Q: A phenylalanine beside a run of glutamates stands out at this site on a STAS/SEC14 domain-containing protein from Anaerolineae. The binder is a nanobody, and both chains are numbered sequentially.

Target: MSTVVTILKNDAATLMYHPDTKIVHHVFHKGAHGKQFHEVLDAGLEVLQEFQATKWLSDDRLAGTLLQEDRDWIFNDWFPRVVAEGWKYWAWVLPRQVDSIKNAQETAHMWRPYGLKVMYFSYPEPALLWLAKQD

Starting binder: EVQLVESGGGLVQAGGSLRLSCAASGFALSNAGVYWYRQAPGKEREWVAAIRRSGKINYADSVKGRFTISRDNSKNTVYLQMNSLKPEDTAVYYCNVLRKGAGGEAEEYWGQGTQVTVSS

The predicted pose of the binder on its target:
């Protein structure tokens, strides 16, 4: 049974890497903003680049609402950098709220141009299975 | 062949200090991420601290300000300096290495663990 490596962990977030399936995997445990938010995502980019991974699981079930500055940063700075390093498959475990799929579709214009293959999930286990099947 | 050997554990009174070492052979630690975990009896393994291949360092909130991780490339060793130890720090401490293998795949290695016991 393969293990999962924890890259960083604090009360706001855990960042993991799955070596056998090459999945970068973050979990937000509560809202994170600014430097803390950037550090989690940039650490994941480092791991994706180091191991030439193409798969990212975002577990945002407990994530808070993004501040405008963080939204601008993630879509205008972070996304292009990770795609440039080979990101292809995004499994997004959506926030726990009514209409979360509809909300994700309404924001799709912000990330769809980057050409990711995206799938939405309610729980991380199916997301891991879906990502494991991607090349 | 890759080997990791932890050392430096022992028995210490609350408020005391210990320095753990993780010495590697078979590859350069400067080319790898090094992660400290601990496991108390009957509990799940808990992540403690990391020094990534880039040199960036992160700590679990429970140890931040008390523990310091460092790397000495000349000795191919990573250290975990543990100050202001508390009874809840009692655990077996493991070093874990994540490196890029010859074929480009991530390879994960574990040391044998070193016991830290903090008495009240």
């Amino acid at each position: 049974m393969s293990t999962v490596v924890t890259i960083l962990k604090n009360d706001a977030a855990t960042l993991m890497y799955h070596p056998d399936t090459k999945i970068v995997h973050h979990v937000f445990h509560k809202g994170a903003h600014g430097k803390q938010f950037h550090e989690v995502l940039d650490a994941g980019l480092e791991v994706l680049q180091e191991f030439q991974a193409t798969k990212w699981l975002s577990d945002d079930r407990l994530a808070g609402t993004l501040l405008q500055e963080d939204r601008d940063w993630i879509f205008n700075d972070w996304f292009p950098r990770v795609v440039a390093e080979g990101w292809k498959y995004w499994a997004w475990v959506l926030p726990r709220q009514v209409d979360s799929i509809k909300n994700a579709q309404e924001t799709a214009h912000m990330w769809r141009p980057y050409g990711l293959k995206v799938m939405y999930f309610s729980y991380p286990e199916p997301a891991l299975l879906w990502l494991a099947k991607q090349d | 062949e890759v080997q990791l050997v932890e050392s430096g554990g022992g028995l210490v009174q609350a408020g005391g200090s210990l320095r753990l070492s993780c010495a590697a052979s078979g590859f350069a630690l400067s080319n790898a991420g090094v992660y400290w975990y601990r496991q108390a009896p009957g509990k799940e393994r808990e992540w403690v601290a990391a020094i990534r291949r880039s040199g960036k360092i992160n700590y679990a909130d429970s140890v931040k300000g008390r523990f310091t991780i460092s790397r000495d490339n000349s000795k191919n060793t990573v250290y975990l300096q543990m100050n202001s130890l508390k009874p809840e720090d009692t655990a077996v401490y493991y070093c874990n290495v994540l490196r890029k293998g010859a074929g480009g795949e991530a390879e994960e290695y574990w040391g044998q663990g070193t016991q830290v016991t903090v008495s009240s």

How do they meet?

A: The binder lies across a target strand, around V5 to K9, and a helix bearing E46, E50 and F51. All structures and outcomes here are computed, not measured. Each variant is compared with the reference, the best design up to that point.

Q: Tell me plainly whether N58H, in CDR2, helps or harms binding.

A: Neither, by prediction. Histidine keeps asparagine's contact with target L8 and also reaches E39, but binder K56 loses its salt bridge to target E46. The changes may offset each other.

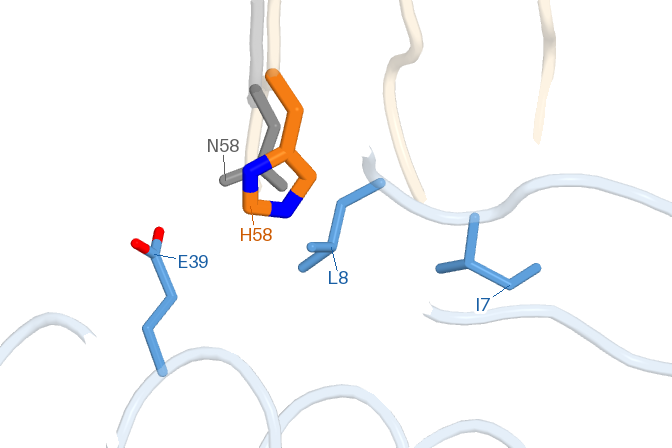
N58H near target I7, L8 and E39, with the old side chain gray, the new one orange and the target blue. The close-ups each come from a single predicted structure, whose polar contacts are dashed; some don't hold up in repeat predictions, and the text doesn't count them.

Q: Is E105D, in CDR3, worth pursuing?

A: Not for binding, which is predicted to be unchanged. The glutamate has no steady partner, and the shorter aspartate only grazes target K22.

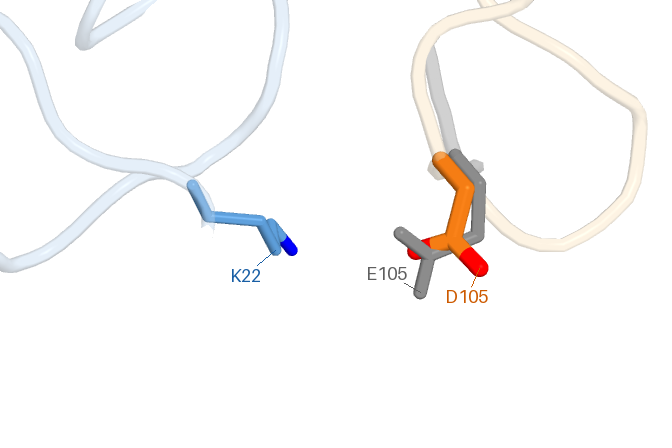
E105D beside target K22.

Q: Is the binder improved by S54D+N58G in CDR2?

A: It appears not; predicted binding worsens sharply, with no reliable placement on the target. Aspartate brings negative charge where serine hydrogen-bonds to target E46, and glycine removes the side chain resting on L8. Either could be responsible.

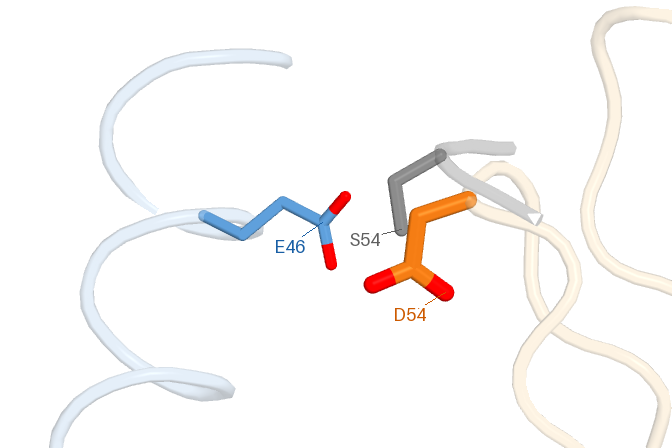
S54D beside target E46.

Q: Is N58L alone an improvement over the reference?

A: No, it is predicted to be a large step backward, and the binder's position becomes uncertain. Leucine might seem a natural partner for target L8, so hydrophobicity alone is apparently not enough.

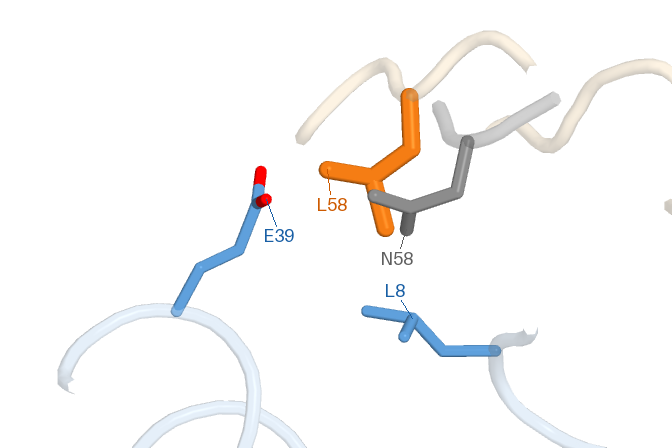
N58L near target L8 and E39.

Q: Does N58F bind less or more avidly?

A: More avidly, in the prediction, and it becomes the reference. The ring still lies against target L8, and its flat face may fit where branched leucine does not. Binder R52 gains a salt bridge to target E50 while leaving I7, and binder E108 leaves target V5.

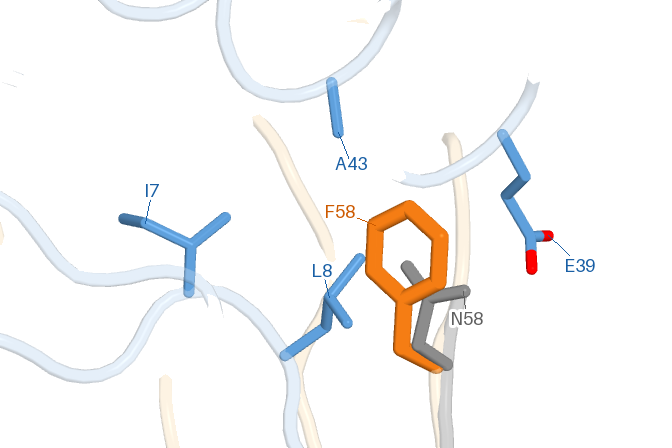
N58F among target I7, L8, E39 and A43.

Q: What would you anticipate from L29I+R53P, in CDR1 and CDR2?

A: A large predicted improvement, so both are carried forward. Neither residue at 29 steadily touches the target, and proline gives up arginine's salt bridge to target E50, merely brushing it. The contacts do not explain the gain. Proline may stiffen the loop, but neither replacement can be credited alone.

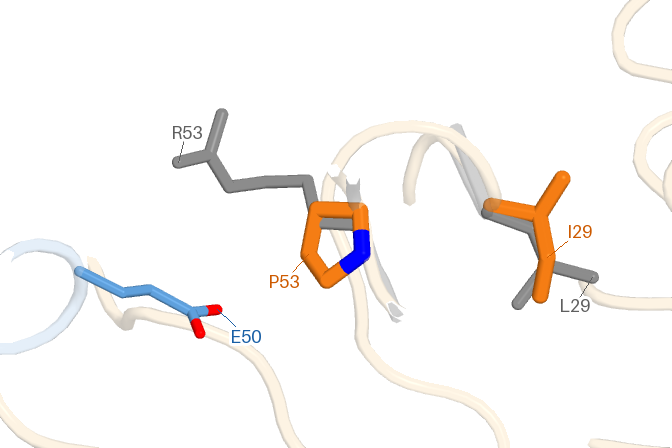
R53P and L29I, with target E50.

Q: Does P53V+A106I help or harm?

A: It harms predicted binding greatly. Valine skims target E50 as proline does, and isoleucine in CDR3 meets the same P19 and F51 as alanine. Binder K100 even gains a hydrogen bond to target Q52. Lost rigidity or crowding could be the cause, though the contacts show neither.

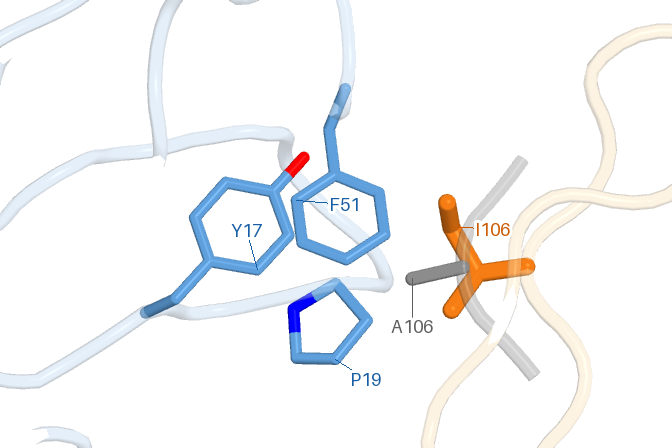
A106I near target Y17, P19 and F51.

Q: Is G101V, in CDR3, worth pursuing?

A: Yes, it is predicted to bind better and becomes the reference. Neither glycine nor valine has a steady target contact, but binder L98 now reaches target P19. Valine may act indirectly, by restricting the loop.

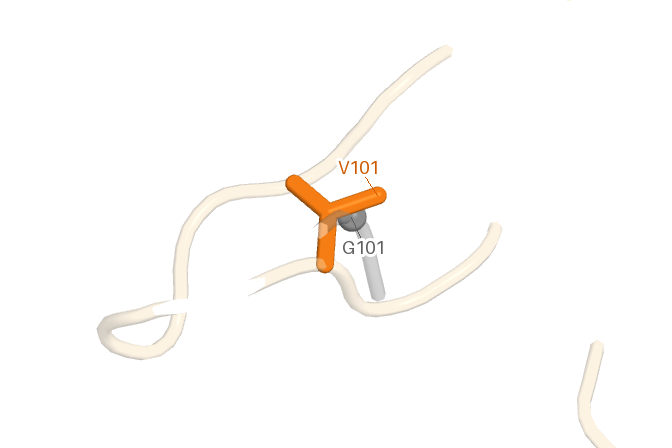
G101V, with no target residue close enough to draw.

Q: Does R52N+K56E, in CDR2, improve the binder?

A: Apparently not; predicted binding falls steeply, and no dependable complex emerges. In the reference, R52 forms salt bridges with target E46 and E50, and K56 with E46. Removing both positive charges and adding a negative one probably makes this acidic helix repel the loop.

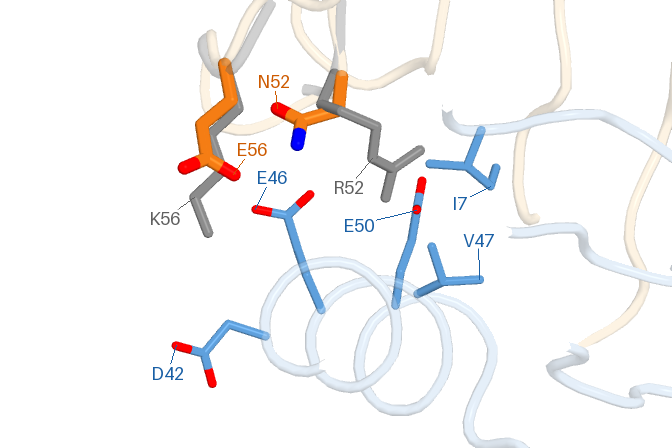
R52N+K56E laid onto the earlier pose, with target I7, D42, E46, V47 and E50.

Q: Is L98I, in CDR3, an improvement over the reference?

A: No, it is predicted to be on par. Leucine touches target V5, P19 and F51, while isoleucine keeps only V5. Binder Y37 also loses its hydrogen bond to the target T6 backbone, and binder E108 sits less closely against T3. These losses seem tolerable.

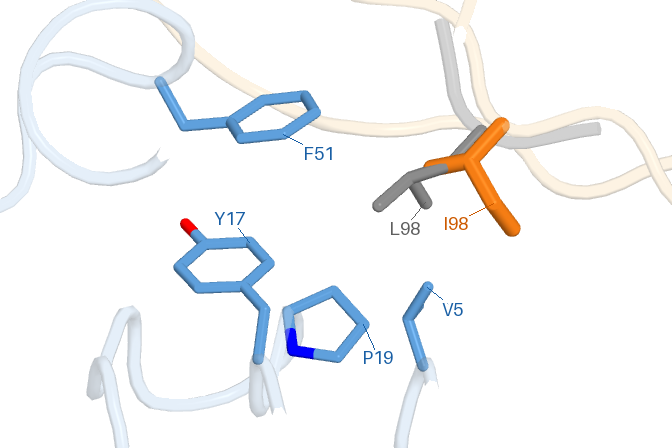
L98I among target V5, Y17, P19 and F51.

Q: Does E108R, also in CDR3, bind less or more avidly?

A: About equally, as modelled. Glutamate hydrogen-bonds to target T3, whereas arginine bonds to the backbone of S2, T3 and V4 and leans on V5. This edge seems to accept either charge.

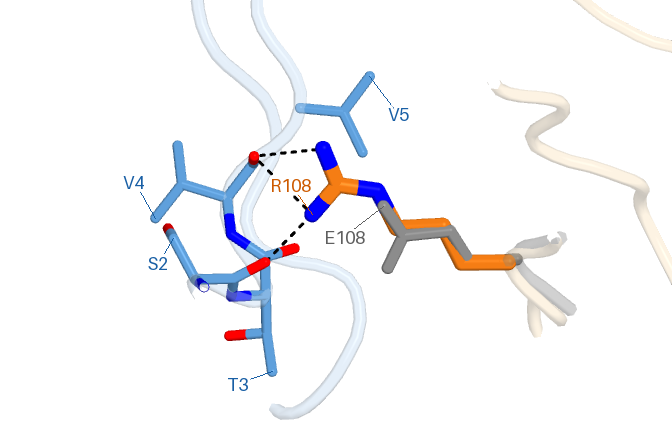
E108R beside target S2, T3, V4 and V5.

Q: What would you expect from F58I?

A: A steep predicted decline. In the current reference, phenylalanine spans target L8 on the strand and E39 and A43 on the helix. Isoleucine reaches only L8, and binder E108 loses hold of target T3. As with leucine, a branched side chain seems a poor substitute for the flat ones tolerated here.

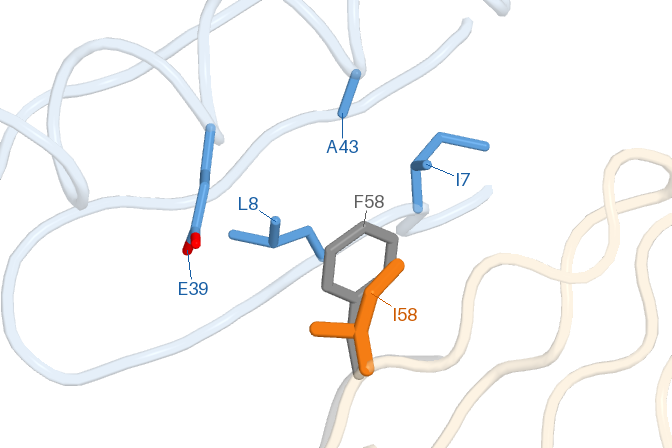
F58I among target I7, L8, E39 and A43.

Q: Plainly, does Y35I+L98H, in CDR1 and CDR3, help or harm?

A: It harms badly in the prediction, leaving no trustworthy binding arrangement. In the reference, Y35 covers target V5, T6 and I7, and L98 meets V5, P19 and F51. Polar histidine may suit that greasy patch poorly, but the two effects are not separated.

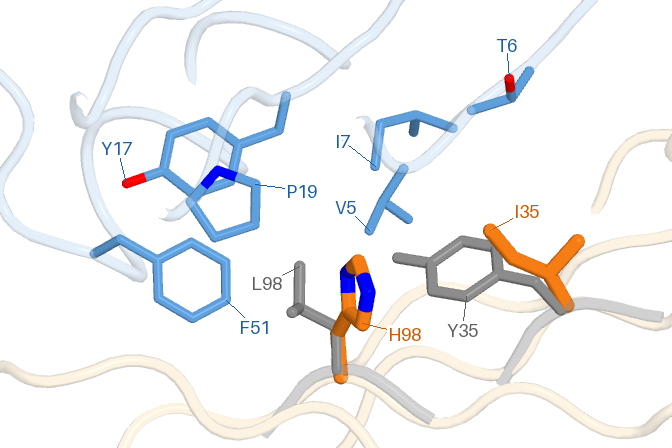
Y35I+L98H laid onto the earlier pose, with target V5, T6, I7, Y17, P19 and F51.

Q: Is Y35S worth pursuing?

A: Not for binding; the prediction is about level. Serine gives up tyrosine's cover of the strand and just brushes target T6. Binder W47 loses its hydrogen bond to T6, and binder F58 and L98 lose target E39 and P19, respectively. Meanwhile binder R52, D61 and E108 settle against target I7, D11 and V5, which may compensate. The ring at 35 appears dispensable.

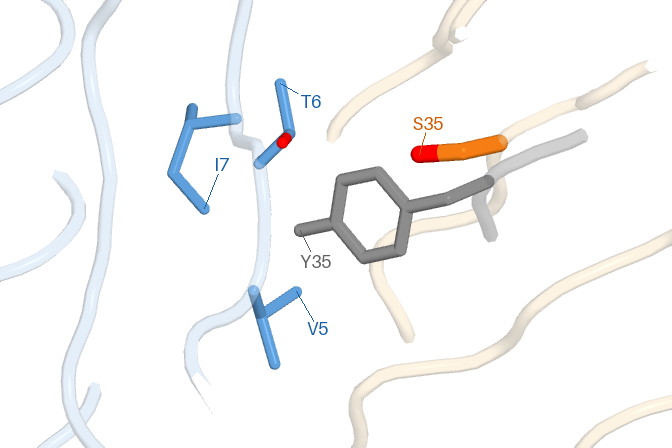
Y35S beside target V5, T6 and I7.

Q: Is the binder improved by R52Y+F58E?

A: It appears not; predicted binding is far worse, and the complex cannot be placed with confidence. Tyrosine cannot form arginine's salt bridges, and glutamate puts an acid near target E39 in place of the ring. Both plausibly hurt.

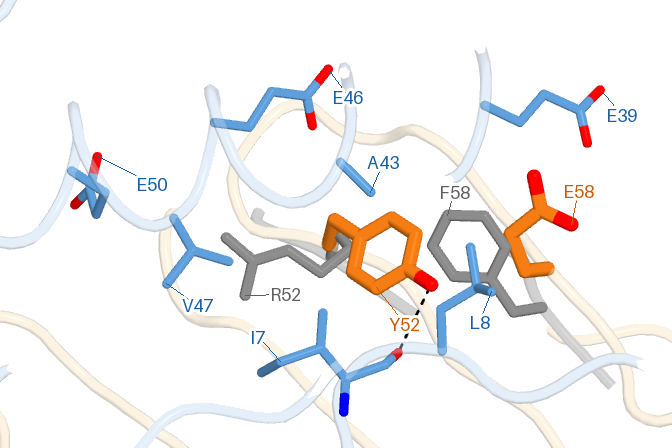
R52Y+F58E with target I7, L8, E39, A43, E46, V47 and E50.

Q: Is R52S alone an improvement over the reference?

A: No, it is a large predicted step backward. The salt bridges to target E46 and E50 vanish, and the binder sits differently, with serine hydrogen-bonding to E50 and touching F51. Arginine seems to help fix the orientation.

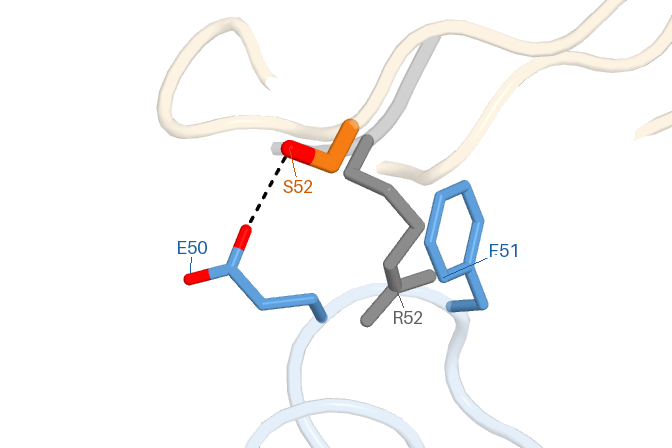
R52S with target E50 and F51, the old binder laid onto the new pose.

Q: Does R52K bind less or more avidly?

A: Far less avidly, by prediction. Lysine keeps the salt bridge to target E46 and hydrogen-bonds to the A43 backbone, but misses E50. Binder P53 moves against E50, and binder E108 loses target T3. Charge alone seems insufficient; arginine's broad guanidinium can span both glutamates.

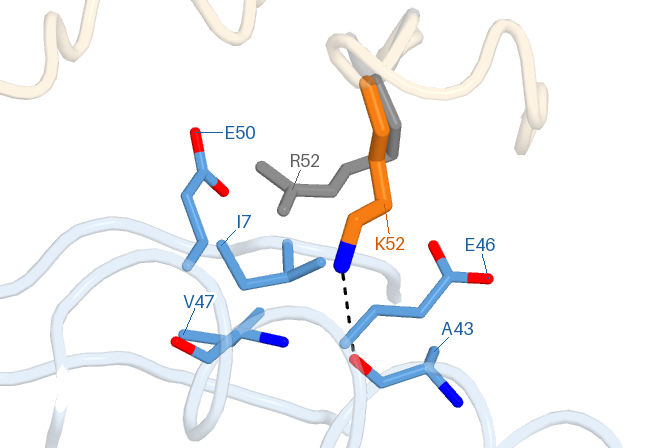
R52K among target I7, A43, E46, V47 and E50.

Q: Which design is best overall?

A: The one carrying L29I+R53P+N58F+G101V, predicted to bind far better than the start, with a confidently modelled interface.

Final binder: EVQLVESGGGLVQAGGSLRLSCAASGFAISNAGVYWYRQAPGKEREWVAAIRPSGKIFYADSVKGRFTISRDNSKNTVYLQMNSLKPEDTAVYYCNVLRKVAGGEAEEYWGQGTQVTVSS

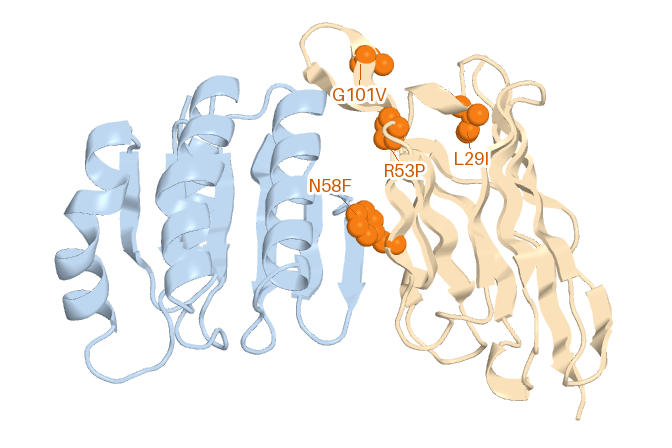
The final complex, with the target pale blue, the binder pale orange and the changed side chains as orange spheres.

Q: What does this target want from a binder?

A: The predictions favor arginine at binder position 52, bridging target E46 and E50, with S54 and K56 also facing E46. They favor phenylalanine at 58, between target L8 and the helix, and a hydrophobic side chain at 98, near V5. Framework Y37 and W47 hold the target strand through its T6 backbone, though neither is varied here.

Away from the main contacts, they favor valine at 101 and the pairing of I29 with P53, perhaps for loop shape. Positions 35, 105 and 108 show some latitude. They disfavor replacing R52, even with lysine, and putting leucine or isoleucine at 58. Acidic residues facing the helix and the P53V+A106I pair also fare poorly, though that evidence comes only from combined replacements.